A tryptophan on a β-strand stands out among the aromatic and basic side chains at this site on a general stress protein FMN-binding split barrel domain-containing protein from the TACK group.

The target sequence: MRLFYDLLMFIKKGSAELFMKKLDGMQEAFKTSKQVFLKTMTPDGESHMRPMTNFNESPYEEMWFPSFKDTRKIKEIEANNEVVVSFPSSEEGKWYHVVGEARLASWEEVREMWRWWLLEWLPEEDRRPLRYDNPFLDRSIIWVEPREASLKDHK

The starting binder, a helical minibinder of 71 residues: NAFDDLLKEVKEFAKKIRNSDFSDEKLDELLKEYNELVEKYKEILKEEGMEDLINEDDIRDAFAFLVNFYF

The predicted pose of the binder on its target:
């Protein structure tokens, strides 16, 4: 009896993404969205949102988003890891919203995944710390584990 | 200069986003405004002779990283 419950908990835990509702058109819409909006929450129940560059192939698998470390979004994720990734559907005025859990990448992940050529376009005053002996001090990657998605119909 | 003017517009856009009405209609408006800022950035790159070095996707990636500090 205990083994049956343990198997169910393992399947439930390890299969969250497999039980995520599949929405018609979401995969294609995500893949064609160069930018998505990332919503973060404060402990007080406020939320903040910003565009993020989308390097990901699927909204049904763990997503990653590069960010600078000393930003509001990183501090908010450290305090509350629930986030929402939003991108437009093929129908004007309707958006997919993917609720997920964020975590910050390890040092090794940042070193391997950060797209370094993008830093060459920053204004000079913003570039100076990024070229020191340890350029990873001000860089981060946000991982987002998707949990559930919806398509909001606002007409 | 033109880049400094664009950054001022980015900062105003960031203030607009902070007031959290995330209806799909608002998201449409915000995406349109963001895309207008991207188009202004592309014009600046063109005037600087840099457009041919960066394809459309790379321009959008660079812009998103450029403004990441303000969000």
């Amino acid at each position: 009896m205990r083994l049956f419950y343990d198997l169910l908990m393992f399947i439930k835990k390890g299969s969250a993404e497999l039980f995520m509702k599949k929405l018609d058109g979401m995969q294609e819409a995500f893949k064609t969205s160069k930018q998505v909006f990332l919503k973060t929450m404060t402990p007080d129940g406020e939320s903040h949102m910003r565009p993020m560059t989308n390097f990901n192939e699927s909204p049904y698998e763990e997503m990653w988003f590069p960010s600078f470390k000393d930003t509001r979004k990183i501090k908010e994720i450290e305090a509350n890891n629930e986030v929402v990734v939003s991108f437009p559907s093929s129908e004007e005025g309707k958006w997919y919203h993917v609720v997920g859990e964020a975590r910050l990448a390890s040092w090794e992940e940042v070193r391997e995944m950060w797209r370094w050529w993008l830093l060459e376009w920053l204004p000079e005053e913003d570039r100076r710390p990024l070229r020191y002996d340890n350029p990873f001090l001000d860089r981060s990657i946000i991982w987002v584990e998707p949990r559930e998605a919806s398509l909001k119909d606002h007409k | 200069n033109a880049f400094d003017d664009l950054l001022k517009e980015v900062k105003e856009f960031a203030k607009k986003i902070r007031n959290s009405d995330f209806s799909d209609e608002k998201l449409d408006e915000l995406l349109k405004e963001y895309n207008e800022l991207v188009e202004k950035y592309k014009e600046i790159l063109k005037e600087e002779g840099m457009e041919d070095l960066i394809n459309e996707d790379d321009i959008r990636d660079a812009f998103a990283f450029l403004v990441n500090f303000y969000f």

All structures and binding effects here come from computation, not laboratory measurement. The starting binder is the first working design, and it has no reliably predicted placement on the target.

What happens when the binder takes Phe22Met and Phe71Glu in loops, plus Leu31Phe and Tyr34Arg in helix 2? None of the old residues has contacts that can be trusted. The design scores below the start and is still not placed reliably, leaving no contacts to explain the drop.

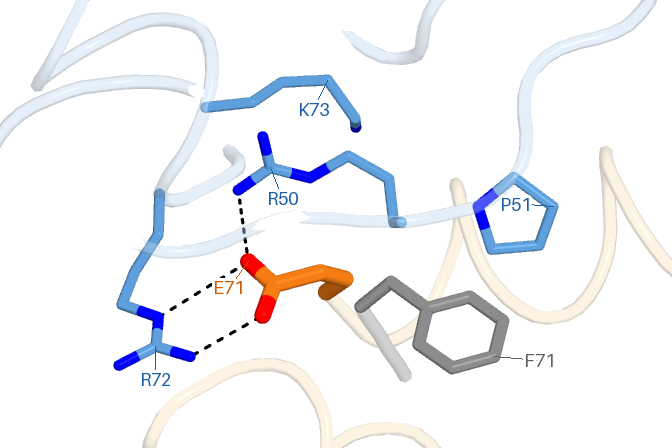
Phe71Glu near target Arg50, Pro51, Arg72 and Lys73, with the old side chain gray, the new one orange and target residues blue. The close-ups each come from a single predicted structure, whose polar contacts are dashed; the discussion ignores those that don't recur across predictions.

How does Tyr34Met fare alone, exchanging a ring with no known partner for a flexible chain? Computed binding goes down, and the binder's position remains uncertain.

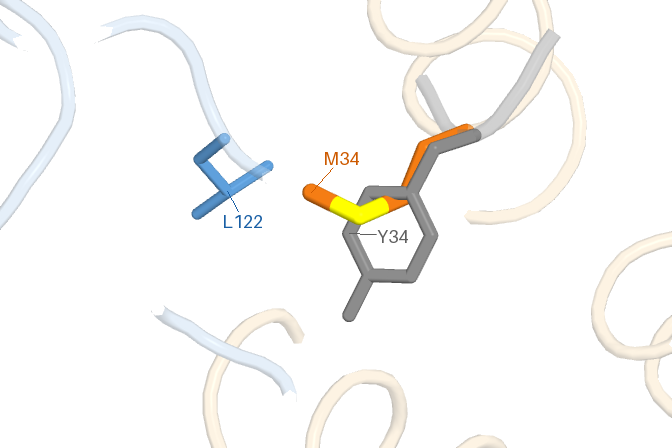
Tyr34Met near target Leu122, with the old binder laid onto the new pose.

What about Asn68Phe in helix 3, where the asparagine has no established contact? It is predicted to be tolerated, with about the same result as the start. The added ring brings no definite docking.

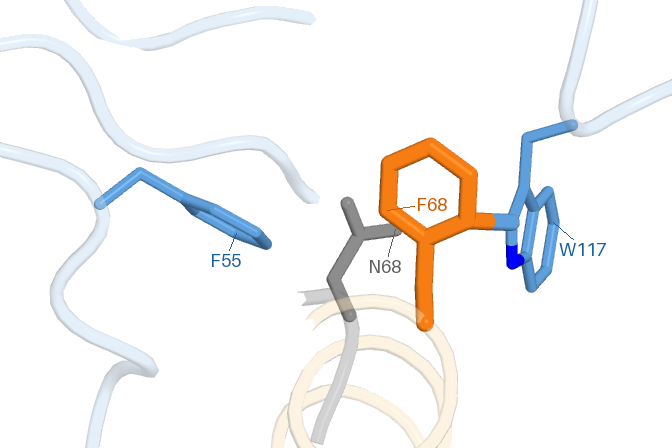
Asn68Phe near target Phe55 and Trp117, with the old binder laid onto the new pose.

And Tyr34Ala, which cuts the unpartnered tyrosine back to a methyl group? The design scores about level with the start. Without a dependable complex, it is unclear why alanine does better than methionine.

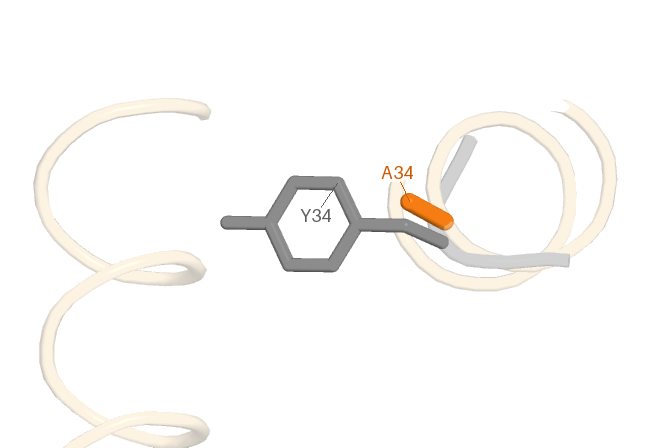
Tyr34Ala, with the old binder laid onto the new pose and no target residue close enough to draw.

What follows from Asp24Leu in helix 2 together with Phe69Leu in helix 3, both at positions without defined contacts? The result is a poorer predicted binder, again with no settled position.

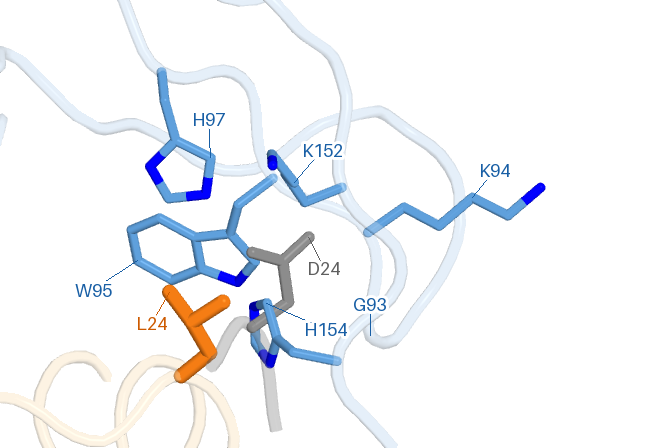
Asp24Leu near target Gly93, Trp95, Lys152 and His154.

How does Asp24Leu do by itself, with Phe69 left in place? It too is predicted to be damaging. This substitution is therefore enough to cause a drop, though no reliable contacts show why.

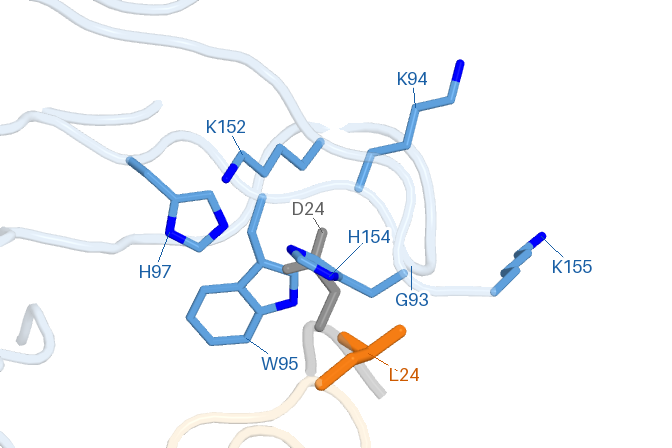
Asp24Leu alone, near target Trp95, Lys152, His154 and Lys155.

What comes of combining Arg18Glu in helix 1 with Asp24Ser, Asn68Asp and Phe69Lys, replacing residues that have no assigned partners? Computed binding goes up sharply, a credible complex appears, and this becomes the working design. Binder Glu18 forms a salt bridge with target Arg72. Binder Asp68 forms one with target Lys73, lies against Ser67 and Phe68, and hydrogen-bonds to the Phe68 backbone. Binder Ser24 hydrogen-bonds to the backbone of target Gly93 and Lys152, while binder Lys69 rests on target Phe68. Acids facing a basic patch plausibly help, but no single substitution can take the credit.

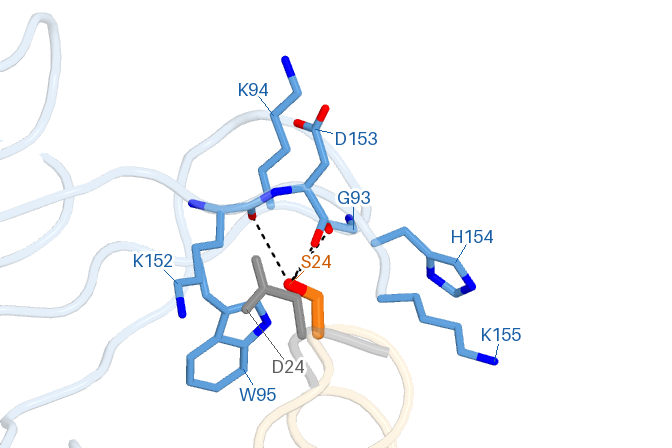
Asp24Ser near target Gly93, Trp95, Lys152 and His154.

What does Arg60Met do in helix 3, where the arginine lies against target Lys34 and Gln35? Predicted binding is essentially unchanged, and Arg60 stays. Methionine still reaches Lys34, suggesting that the long chain can serve without its charge.

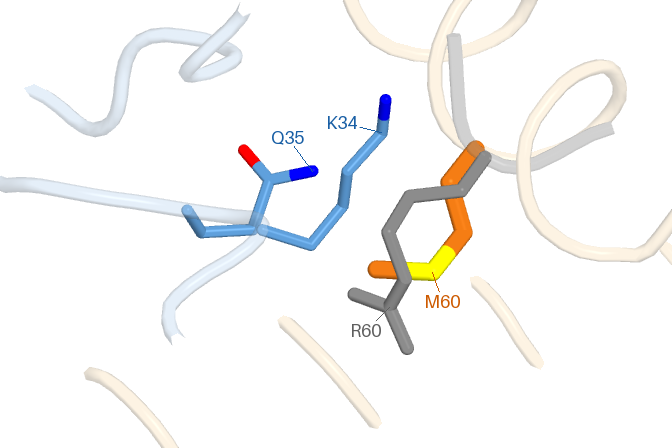
Arg60Met beside target Lys34 and Gln35.

How do Tyr41His, Phe65Leu, Asp68Pro and Phe71His fare together? Binder Tyr41 has no consistent partner, Phe65 meets target Trp114 and Trp117, Asp68 pairs with Lys73, and Phe71 covers Arg50 and Pro51. The design is expected to be a much weaker binder, and it loses its defined placement. Proline removes the charge and may distort helix 3, while leucine offers the tryptophans less surface; either could contribute.

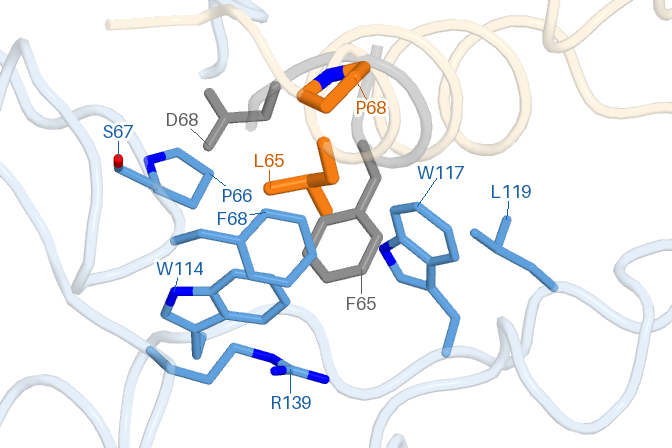
Phe65Leu and Asp68Pro near target Pro66, Phe68, Trp114 and Trp117.

What is the effect of Asp28Ser with Ala64Ser? Binder Asp28, in helix 2, hydrogen-bonds to target Trp95, and Ala64, in helix 3, only grazes target Thr53. The pair is predicted to be advantageous and enters the working design. Ser28 keeps the bond to Trp95, Ser64 gains one to Thr53, and binder Tyr41 now bonds to the backbone of target Trp121. A small hydroxyl seems to suit the neighboring threonine, although neither serine is tried alone.

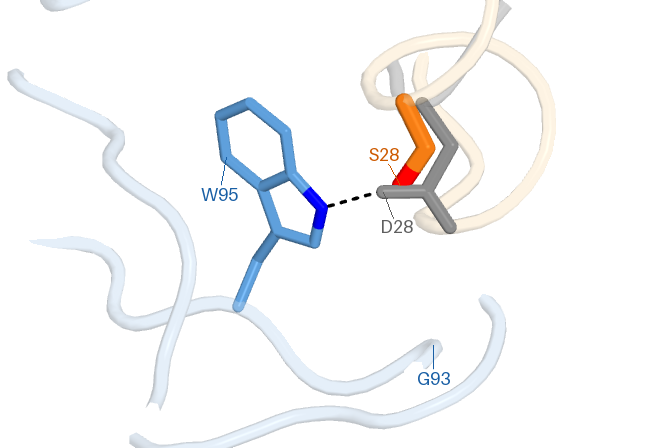
Asp28Ser near target Gly93 and Trp95.

What about Ser24Tyr, Leu27Asn, Arg60Gln and Leu66Ala? Binder Ser24 bonds to the target backbone at Lys152, Leu27 nestles among Phe37, Met49 and Trp95, Arg60 meets Lys34 and Gln35, and Leu66 touches Leu122 and Pro123. This design scores far below the working design and no longer docks convincingly. Likely costs include crowding at position 24 and the loss of nonpolar surface from both leucines.

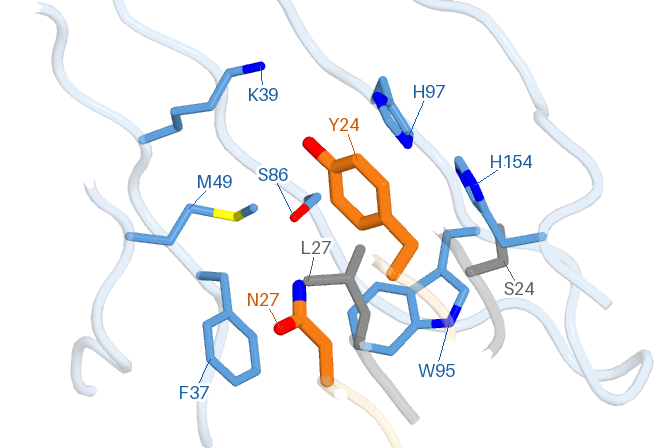
Ser24Tyr and Leu27Asn near target Phe37, Met49, Trp95 and His154.

How does the binder respond to Phe22Leu, Leu30Thr, Leu31Phe and Tyr41Phe? Its Phe22 lies across target Lys39, Ser47 and Met49; Leu30 touches Phe37; Leu31 meets Gln35, Phe37, Pro88 and Trp95; and Tyr41 bonds to the Trp121 backbone. Computed binding falls steeply. Leu22 retains only Met49, Thr30 still touches Phe37, Phe31 loses Pro88, and Phe41, lacking a hydroxyl, loses the hydrogen bond. Together these suggest that shape matters as well as hydrophobicity.

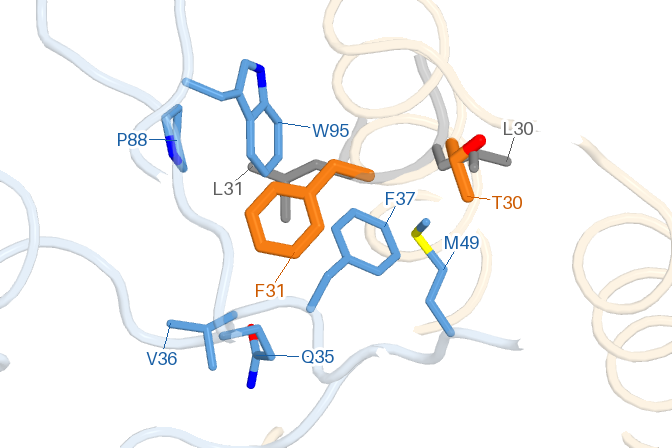
Leu31Phe and Leu30Thr near target Gln35, Phe37, Pro88 and Trp95.

What happens with Ser23Val, Leu45Phe, Met50Tyr and Leu66Phe? Binder Ser23 brushes target His154 and Lys155, Leu45 skims Trp121, Met50 leans on that same tryptophan, and Leu66 meets Leu122 and Pro123. The set is predicted to be severely damaging, and the binder's position becomes uncertain. The added rings may be too bulky around Trp121 and Leu122, but the contacts cannot confirm this.

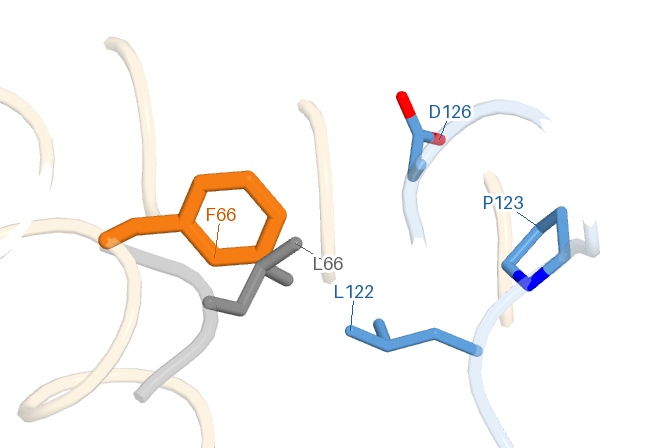
Leu66Phe near target Leu122, Pro123 and Asp126.

And Ile17Val, Phe22Lys, Tyr41Leu and Ile54Val? Binder Ile17 and Phe22 both touch target Met49, while Tyr41 and Ile54 engage Trp121. The result is a far poorer predicted binder. Val17 keeps Met49, and Lys22 bonds to the Ser47 backbone but loses Lys39. Leu41 touches Trp121 without a hydrogen bond, and Val54 hardly reaches it. New polar links, including binder Asp61 to target Arg115, apparently do not make up for looser packing.

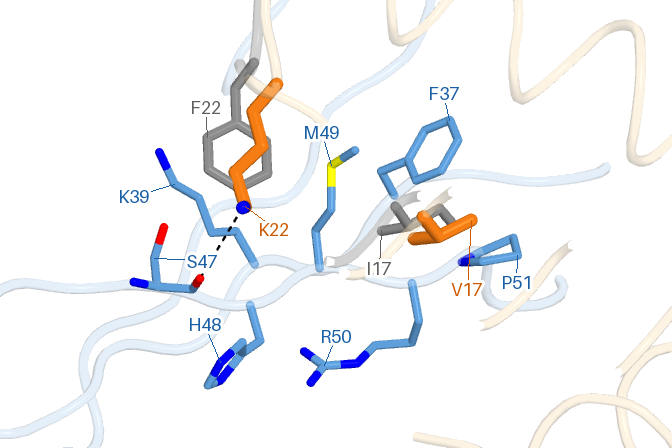
Phe22Lys and Ile17Val near target Lys39, Ser47, His48 and Met49.

What does Asp61Thr do in helix 3, where the aspartate sits against target Phe55? The design is expected to be a stronger binder and becomes the working design. Threonine touches the same ring, so no new contact explains the gain. A neutral side chain with a methyl group probably suits an aromatic neighbor better than a carboxylate, which is costly to shield from water.

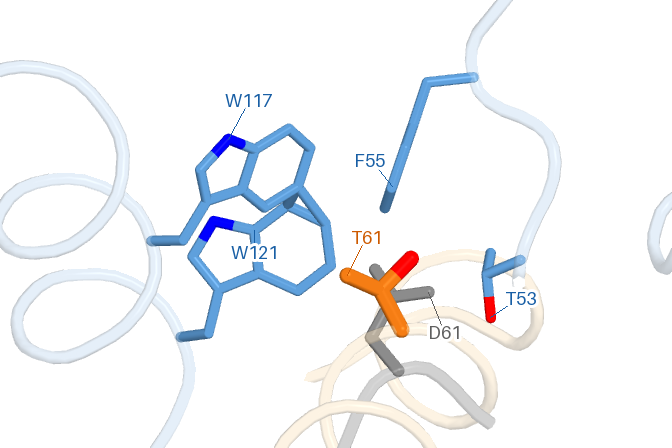
Asp61Thr near target Thr53, Phe55, Trp117 and Trp121.

How do Glu18Leu, Asp21Gln, Leu27Gln and Phe71Pro fare? Binder Glu18 pairs with target Arg72, Asp21 grazes Met49, Leu27 sits among Phe37, Met49 and Trp95, and Phe71 covers Arg50 and Pro51. The design scores far below the working design. The salt bridge disappears, Pro71 holds no lasting contact, and binder Ser64 loses its bond to Thr53. Gln21 changes little. Gln27 keeps the leucine's neighbors and bonds to target Ser86, but its amide probably fits that nonpolar pocket poorly.

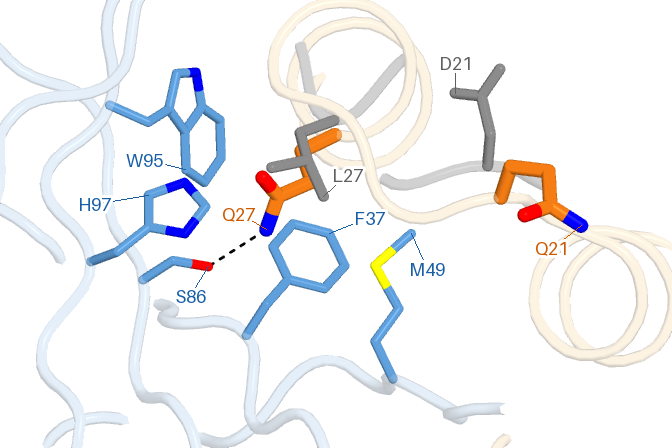
Leu27Gln and Asp21Gln near target Phe37, Met49, Ser86 and Trp95.

The best design overall carries Arg18Glu, Asp24Ser, Asp28Ser, Asp61Thr, Ala64Ser, Asn68Asp and Phe69Lys. It is a far better predicted binder than the start, with a confidently modelled interface.

Its sequence: NAFDDLLKEVKEFAKKIENSDFSSEKLSELLKEYNELVEKYKEILKEEGMEDLINEDDIRTAFSFLVDKYF

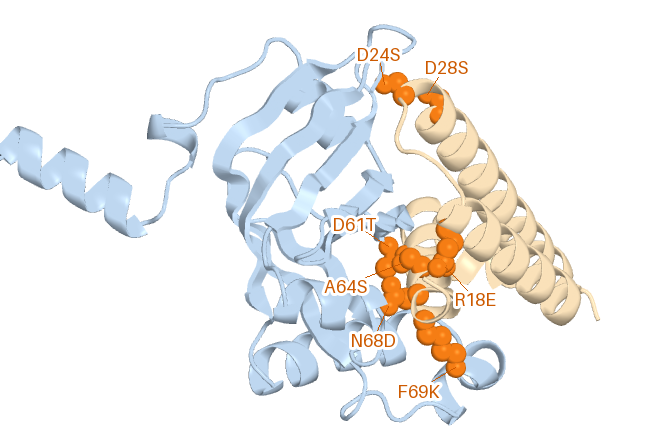
The whole final complex, with the target pale blue, the binder pale orange and side chains that differ from the start as orange spheres.

The predictions favor a binder that covers the target's Phe37, Met49 and Trp95 with well-fitted nonpolar side chains: Ile17, Phe22, Leu27, Leu30 and Leu31. Binder Phe65 against target Trp114, Ile54 against Trp121 and Phe71 over Arg50 and Pro51 extend that packing. They also favor acids at binder positions 18 and 68, facing target Arg72 and Lys73, and small neutral hydroxyl residues elsewhere: serine at 24 and 28 beside Trp95, serine at 64 opposite Thr53, and threonine at 61 against Phe55. Position 60 accepts arginine or methionine.

The models discourage bulk at binder position 24, polar amides at 27, proline at 68 or 71, and resizing the nonpolar contact residues. Most of these warnings rest on substitutions made in groups, so they are less certain than the single-substitution preference for threonine over aspartate at 61.